# Designing a minibinder against a bacterial HEPN domain protein

The target is a bacterial HEPN domain-containing protein, and the sequence shown may be one domain of it. Its site is mostly helical, with prolines and a tryptophan in one region and a spread of charged side chains and a short loop in another.

Target sequence: MNHLEGVRLSLDRAGVILDEARNLQNRGVWNLVVRRCQEAVELALKGALQWAGLEVPRVHDVGAVLRQHPDRFPPDFKAWIPKLASISRALRAEREISFYGDEESGLPPEMLYDADDAAEALTRATFALEKCRGLLTPP

The starting binder, 86 residues long: MSARDEYKIRRKLREIEEDIVELVEYARKHAPPEEVEKVAANMELLAADVERLRRRLEERGPSEELEQEIANVRQRVEEQQIEVGR

A model of the two together, with the target as the first chain:
């Protein structure tokens, strides 16, 4: 399997997870939409690191790595690294809460997320995957 | 305004504040002067985020404290937009 095929397969897996998130949105399971969006973004951005030949750390938010190596990426991707890193950090912060709820407030996850939260997470994750897929499509 | 709405608005404010700091540091380290349009575009997205949050506050009910906090963040984005344009 060549380098770009491995990256493509990783981004396709992120796409499958994102499709699952859309199915959960149709079912009104807002907190799990957010959870799946975090997983899709994590895979997409790790795929971008693989594309650039960077080590992929075993963490859920690799935005800091993107910010440290902007010159490894073409200009169209580099321009959006701050936004991609922001998306990753924001969804990482939602990862545990979207599944287990907020321990501090005692609220279950079903009461913490609504349709607007799910739609925003989907928009963020769709954007991130689109930019990462662009790495495989020459300008 | 409900406690849940206030919690979400405060969390979004914190995200925007973190984004401002990260974008300023990124621009300082990695964006030479000729890339100013790219930094400006990212700042405009942050400004749009602040405006979206202000509209959410209006829809969910007034809060003098949150209105001031949002205004402070908006001012900081505007200051950074001016700096980028220099």
């Amino acid at each position: 399997m060549n380098h770009l095929e491995g990256v493509r397969l990783s981004l396709d897996r992120a796409g499958v997870i994102l499709d699952e998130a859309r199915n959960l949105q149709n079912r009104g399971v807002w907190n799990l939409v957010v959870r799946r969006c975090q997983e899709a973004v994590e895979l997409a951005l790790k795929g971008a690191l693989q594309w650039a030949g960077l080590e992929v750390p075993r963490v859920h938010d690799v935005g800091a790595v993107l910010r440290q190596h902007p010159d490894r990426f073409p200009p169209d991707f580099k321009a959006w690294i701050p936004k991609l890193a922001s998306i990753s950090r924001a969804l990482r912060a939602e990862r545990e809460i979207s599944f287990y709820g907020d321990e501090e407030s005692g609220l279950p996850p079903e009461m913490l997320y609504d349709a607007d939260d799910a739609a925003e997470a989907l928009t963020r994750a769709t954007f991130a995957l689109e930019k990462c897929r662009g790495l495989l499509t020459p300008p | 305004m409900s406690a849940r709405d206030e919690y979400k608005i405060r969390r979004k404010l914190r995200e925007i504040e973190e984004d401002i700091v990260e974008l300023v540091e990124y621009a300082r380290k990695h964006a030479p002067p000729e890339e100013v349009e790219k930094v400006a575009a990212n700042m405009e997205l942050l400004a749009a985020d602040v405006e979206r949050l202000r509209r959410r506050l209006e829809e969910r009910g007034p809060s003098e404290e949150l209105e001031q906090e949002i205004a402070n963040v908006r001012q900081r984005v505007e200051e950074q937009q001016i700096e980028v344009g220099r």

All structures and outcomes here are computed predictions, so experiments might tell a different story. Each trial makes one or more substitutions in the best design so far and is compared with it. Only substitutions in a variant that ranks higher are carried forward.

## 1. L23->V

What happens when L23->V shortens a hydrophobic side chain on the binder's first helix? The design ranks far lower. Leucine rests against target P82, whereas valine hardly reaches it. Binder K8 and E35 also lose salt bridges to target D114 and K78, and binder Y26 leaves target R67. Valine's shorter reach and poorer fit to a helix may unsettle the wider interface.

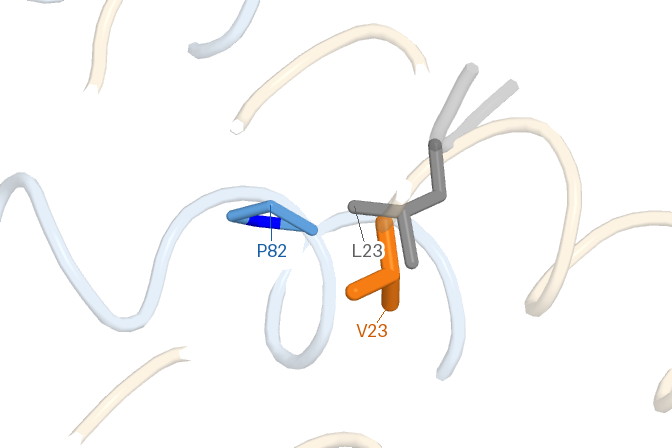
L23->V beside target P82, with the old side chain in gray, the new one in orange and target residues in blue. The close-ups each come from a single predicted structure, whose polar contacts are dashed; the text goes by what most predictions agree on, which may be fewer bonds.

## 2. E18->Q/H30->Y

How does the first helix take E18->Q/H30->Y? The ranking is about the same. Glutamine replaces the salt bridge to target R89 with simple packing. Tyrosine gives up histidine's hydrogen bond to the backbone of target R67, but stays against target P70 and adds target Q68. The new packing may make up for the lost polar contacts.

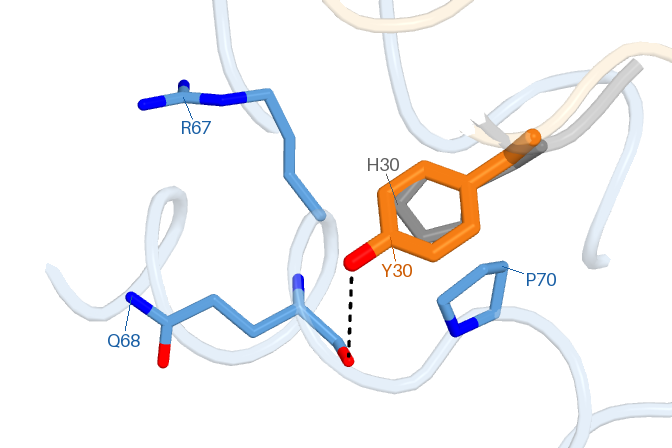
H30->Y with target R67, Q68 and P70.

## 3. D19->N

Does it matter if D19->N removes a charge from the first helix while keeping the shape? The predicted effect is negative. Aspartate hydrogen-bonds to target S86 and forms a salt bridge with target R89, while asparagine makes hydrogen bonds to both. Despite some new packing elsewhere, a neutral amide seems a poorer partner for this arginine than a carboxylate.

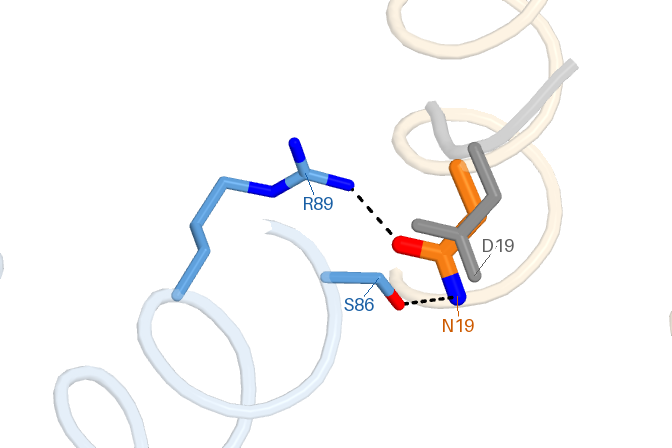
D19->N with target S86 and R89.

## 4. K8->L/E15->L

What if K8->L/E15->L turns two charged residues of the first helix into leucines? The design holds roughly level. Binder position 8 loses its salt bridges to target D114 and D117 and now only grazes the surface. Position 15 loses its bridge to target R124, but escapes the like charge of target E94 and extends its packing from target A90 to A93. Gains and losses may cancel, though the pair cannot be separated here.

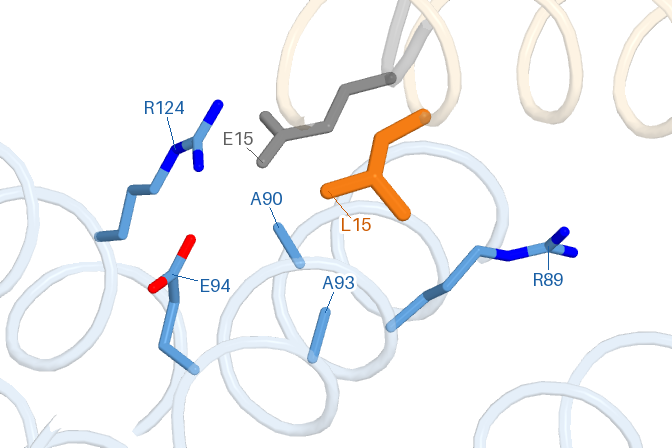
E15->L among target R89, A90, A93, E94 and R124.

## 5. D19->H/E22->A

Where does D19->H/E22->A, midway along the first helix, leave the design? It ranks far lower. The original acids pair with target R89 and R67 respectively, and binder D19 also hydrogen-bonds to target S86. The variant cannot be placed reliably on the target, so its contacts are unknown. Removing both acids from beside these arginines is a plausible cause.

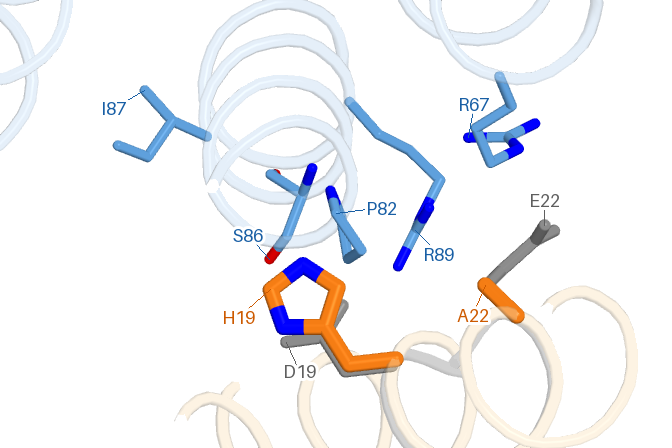
D19->H/E22->A, laid onto the earlier design's pose, with target R67, P82, S86, I87 and R89.

## 6. R4->L

What does R4->L do near the start of the first helix? Its predicted effect is positive, and the variant becomes the best design so far. Arginine hydrogen-bonds to the backbone of target M111, while leucine lies against neighboring L112. Covering a hydrophobic side chain is probably worth more here than a hydrogen bond that ties down a flexible arginine and competes with water.

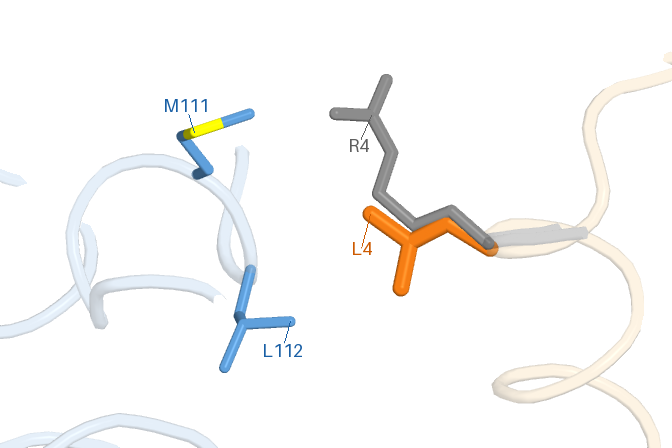
R4->L with target M111 and L112.

## 7. N42->Q

With binder L4 now in place, how does N42->Q fare on the second helix? The ranking is essentially unchanged, so asparagine stays. Both amides hydrogen-bond to the backbone of target A79, and the longer one shifts its packing from target P82 to W80. This looks like an even exchange.

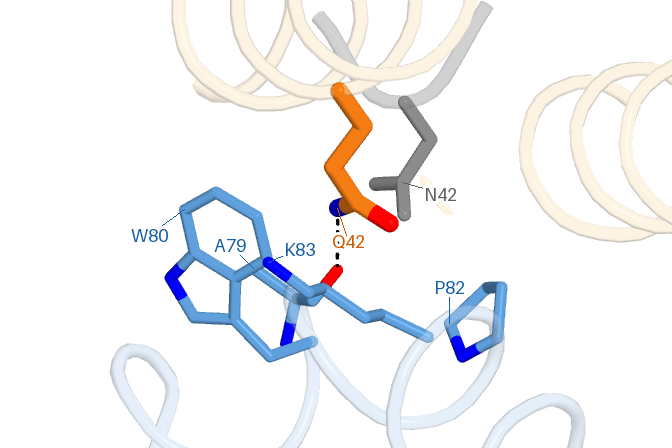
N42->Q with target A79, W80, P82 and K83.

## 8. L45->Y/R52->Y

What comes of putting two aromatic rings on the second helix with L45->Y/R52->Y? The variant ranks lower. Binder L45 touches target W80 and K83, but tyrosine keeps only K83. Binder R52 has no lasting contact, and its replacement merely brushes target D116. Losing the tryptophan contact may be the cost, although either substitution could be responsible.

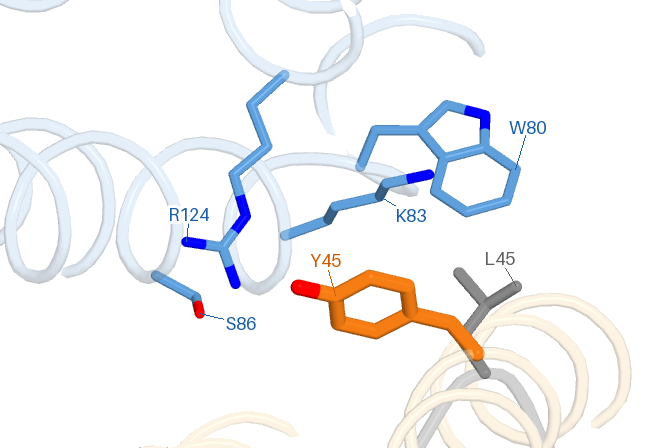
L45->Y with target W80, K83, S86 and R124.

## 9. K8->R

How does the design respond when K8->R swaps one positive residue for another on the first helix? The predicted effect is negative. Lysine bridges to target D114 and D117 and hydrogen-bonds to the backbone of target L112. Arginine bonds along the target loop's backbone from M111 to Y113 and keeps D114, but drops D117. Binder Y26 also loses target I81. The extra hydrogen bonds apparently do not repay these losses.

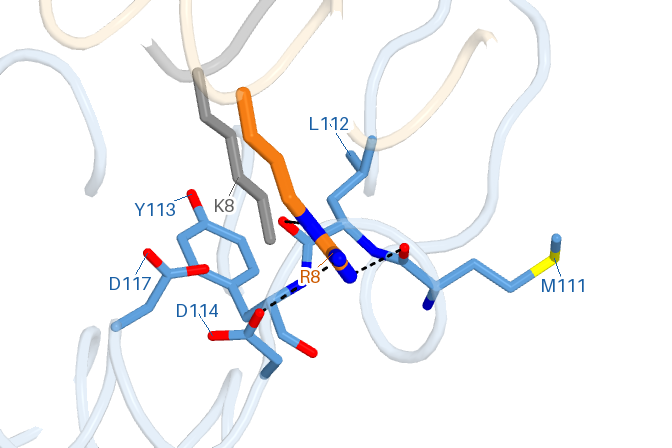
K8->R with target M111, L112, Y113, D114 and D117.

## 10. R52->K

What about the reverse swap, R52->K, on the second helix? It makes no appreciable difference to the ranking. Neither side chain keeps a stable contact with the target, and the charge is unchanged, so the interface probably has little to respond to.

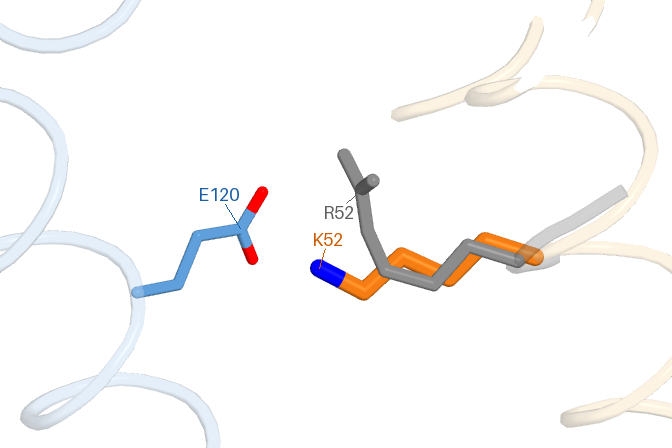
R52->K with target E120.

## 11. N42->M

What follows when N42->M makes this second-helix position hydrophobic? The design ranks lower. Methionine lies against target W80 and P82 but cannot make asparagine's hydrogen bond to the backbone of target A79. Other contacts go too, including binder L45 against target W80. Since glutamine keeps both the bond and the ranking, the amide appears to be what matters.

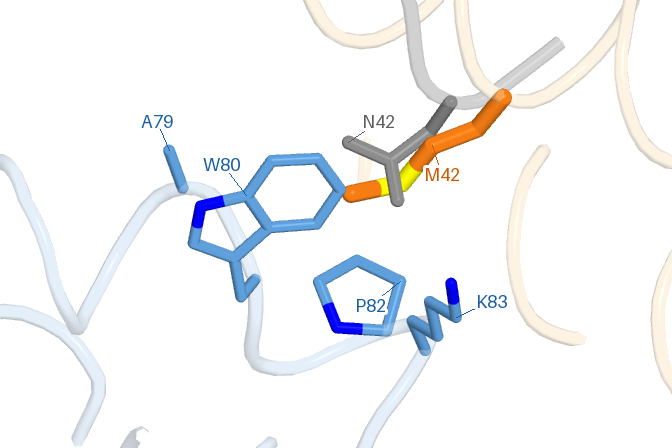
N42->M with target A79, W80, P82 and K83.

## 12. E22->Y

How does a ring compare with an acid on the first helix, in E22->Y? The predicted effect is negative. The salt bridge to target R67 gives way to packing against target R67 and P82. Elsewhere, binder K8 loses target D114, and binder Y26 shifts from target I81 toward K78. Charge pairing seems to suit this spot better than bulk, which may also crowd Y26 one turn away.

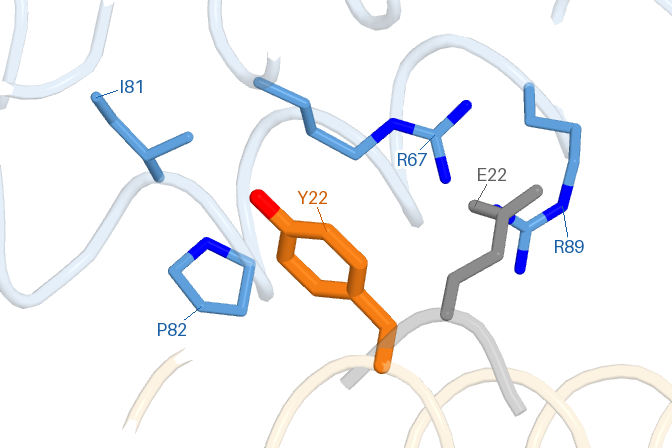
E22->Y with target R67, I81, P82 and R89.

## 13. H30->Q

What does H30->Q change at the far end of the first helix? This variant ranks lower. Glutamine still touches target P70 but lacks histidine's hydrogen bond to the backbone of target R67, and binder Y26 loses target I81. Tyrosine also lacks that bond yet is tolerated in the pair of trial 2, so a ring against the proline may be the more important feature.

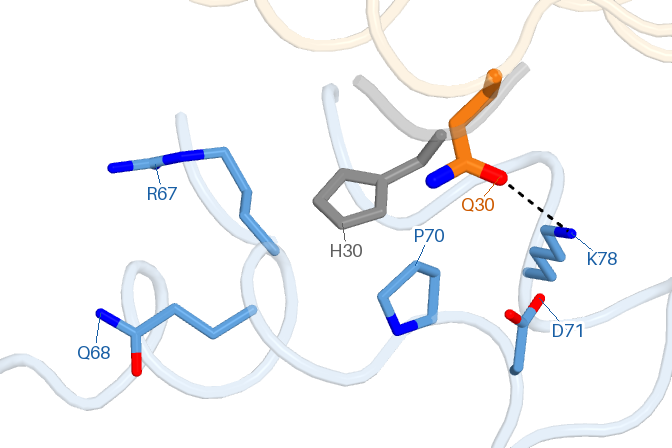
H30->Q with target R67, Q68, P70, D71 and K78.

## 14. K38->G

What if K38->G removes a side chain from the second helix altogether? The predicted effect is about neutral. Lysine's contact with target A79 disappears, along with several others, including the hydrogen bond from binder Y26 to the backbone of target K78. The contacts do not explain why this costs so little, but the lysine itself seems dispensable.

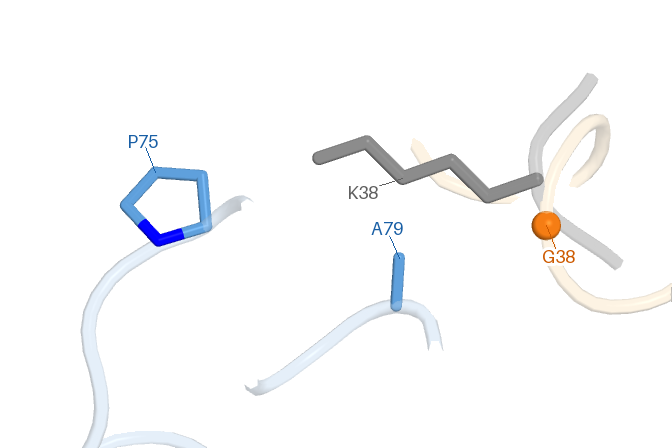
K38->G with target P75 and A79.

## 15. Y26->D

How does Y26->D, another acid on the first helix, turn out? The predicted effect is strongly negative. Tyrosine nestles among target R67, P70, I81 and P82 and hydrogen-bonds to the backbone of target K78. Aspartate offers only a salt bridge to target R67, and binder H30 comes away from target P70. A charge pair appears unable to replace a ring filling this largely hydrophobic patch.

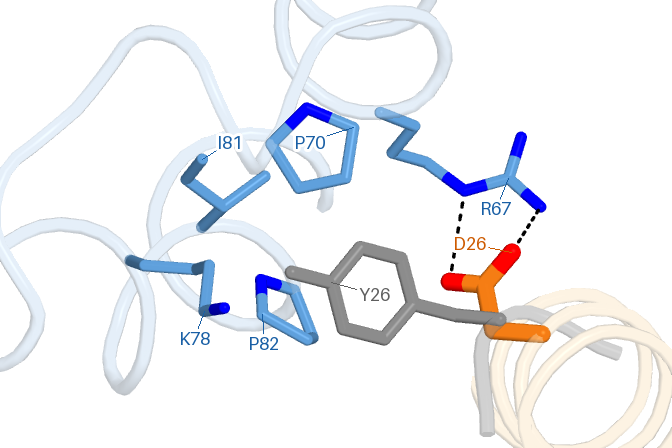
Y26->D with target R67, P70, K78, I81 and P82.

## 16. E18->R/N42->Q

What happens when E18->R/N42->Q alters both helices at once? The design ranks higher, and both substitutions are carried forward. Glutamine again keeps the bond to the backbone of target A79 and moves from target P82 to W80. Arginine trades a salt bridge with target R89 for packing against it, despite their like charges. Binder K12 also no longer sits near the like charge of target R124.

Because N42->Q alone is neutral, the gain presumably comes from E18->R or from the combination. Arginines can stack their flat ends together, but the contacts do not clearly explain this result.

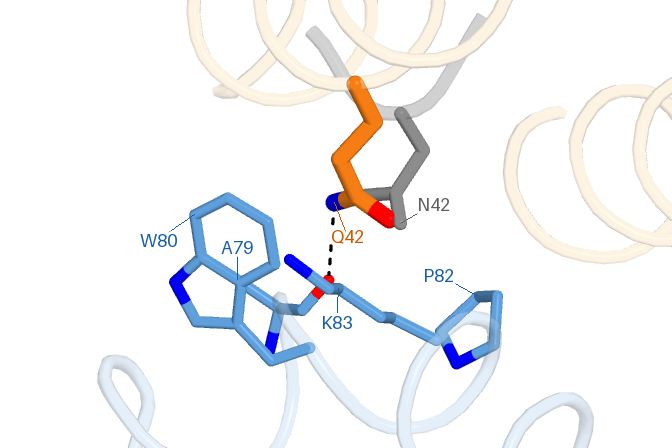
N42->Q with target A79, W80, P82 and K83.

## 17. K38->P

What does K38->P do early in the second helix? The predicted effect is positive, and the substitution is kept. Proline touches target A79 just as lysine does, while binder A41 now meets target W80 and binder Q42 gains a hydrogen bond to the backbone of target K83. Proline often disrupts a helix but can fit its first turn. Since flexible glycine brings no gain here, proline's rigidity may help seat the helix.

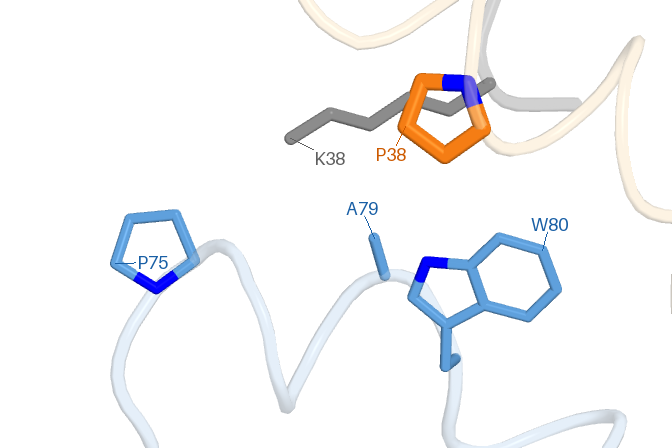
K38->P with target P75, A79 and W80.

## The resulting design

The best design overall comes from trial 17 and carries R4->L/E18->R/K38->P/N42->Q. It ranks far higher than the start, and its interface is predicted with confidence.

Final sequence: MSALDEYKIRRKLREIERDIVELVEYARKHAPPEEVEPVAAQMELLAADVERLRRRLEERGPSEELEQEIANVRQRVEEQQIEVGR

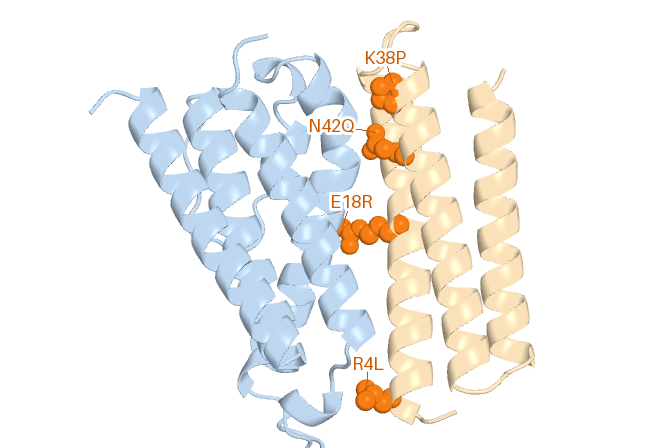
The whole final complex, with the target in pale blue, the binder in pale orange and side chains that differ from the start as orange spheres.

## What this target wants from a binder

The predictions favor a hydrophobic center on target P70, I81 and P82, with tyrosine at binder position 26, leucine at 23 and probably a ring at 30. Beside it, they favor acids at binder positions 19 and 22, facing target R89 and R67. Binder position 18 needs no acid and holds arginine in the best design.

Toward the target's loop, the predictions prefer leucine at binder position 4, against target L112. Lysine does better than arginine at binder position 8, although leucine is tolerated there alongside E15->L. On the second helix they favor proline at 38 and an amide at 42 to bond with the target backbone, with binder L45 retained against target W80. Binder R11, K12, R56 and R60 form further modelled salt bridges, but no trial tests them.

The changes to avoid, by these predictions, are shrinking binder L23 or Y26, removing the acids at 19 and 22, and replacing the amide at 42 with a hydrophobic side chain. Extra contacts alone are a poor guide, since a larger residue can add some while disturbing others that seem to matter more.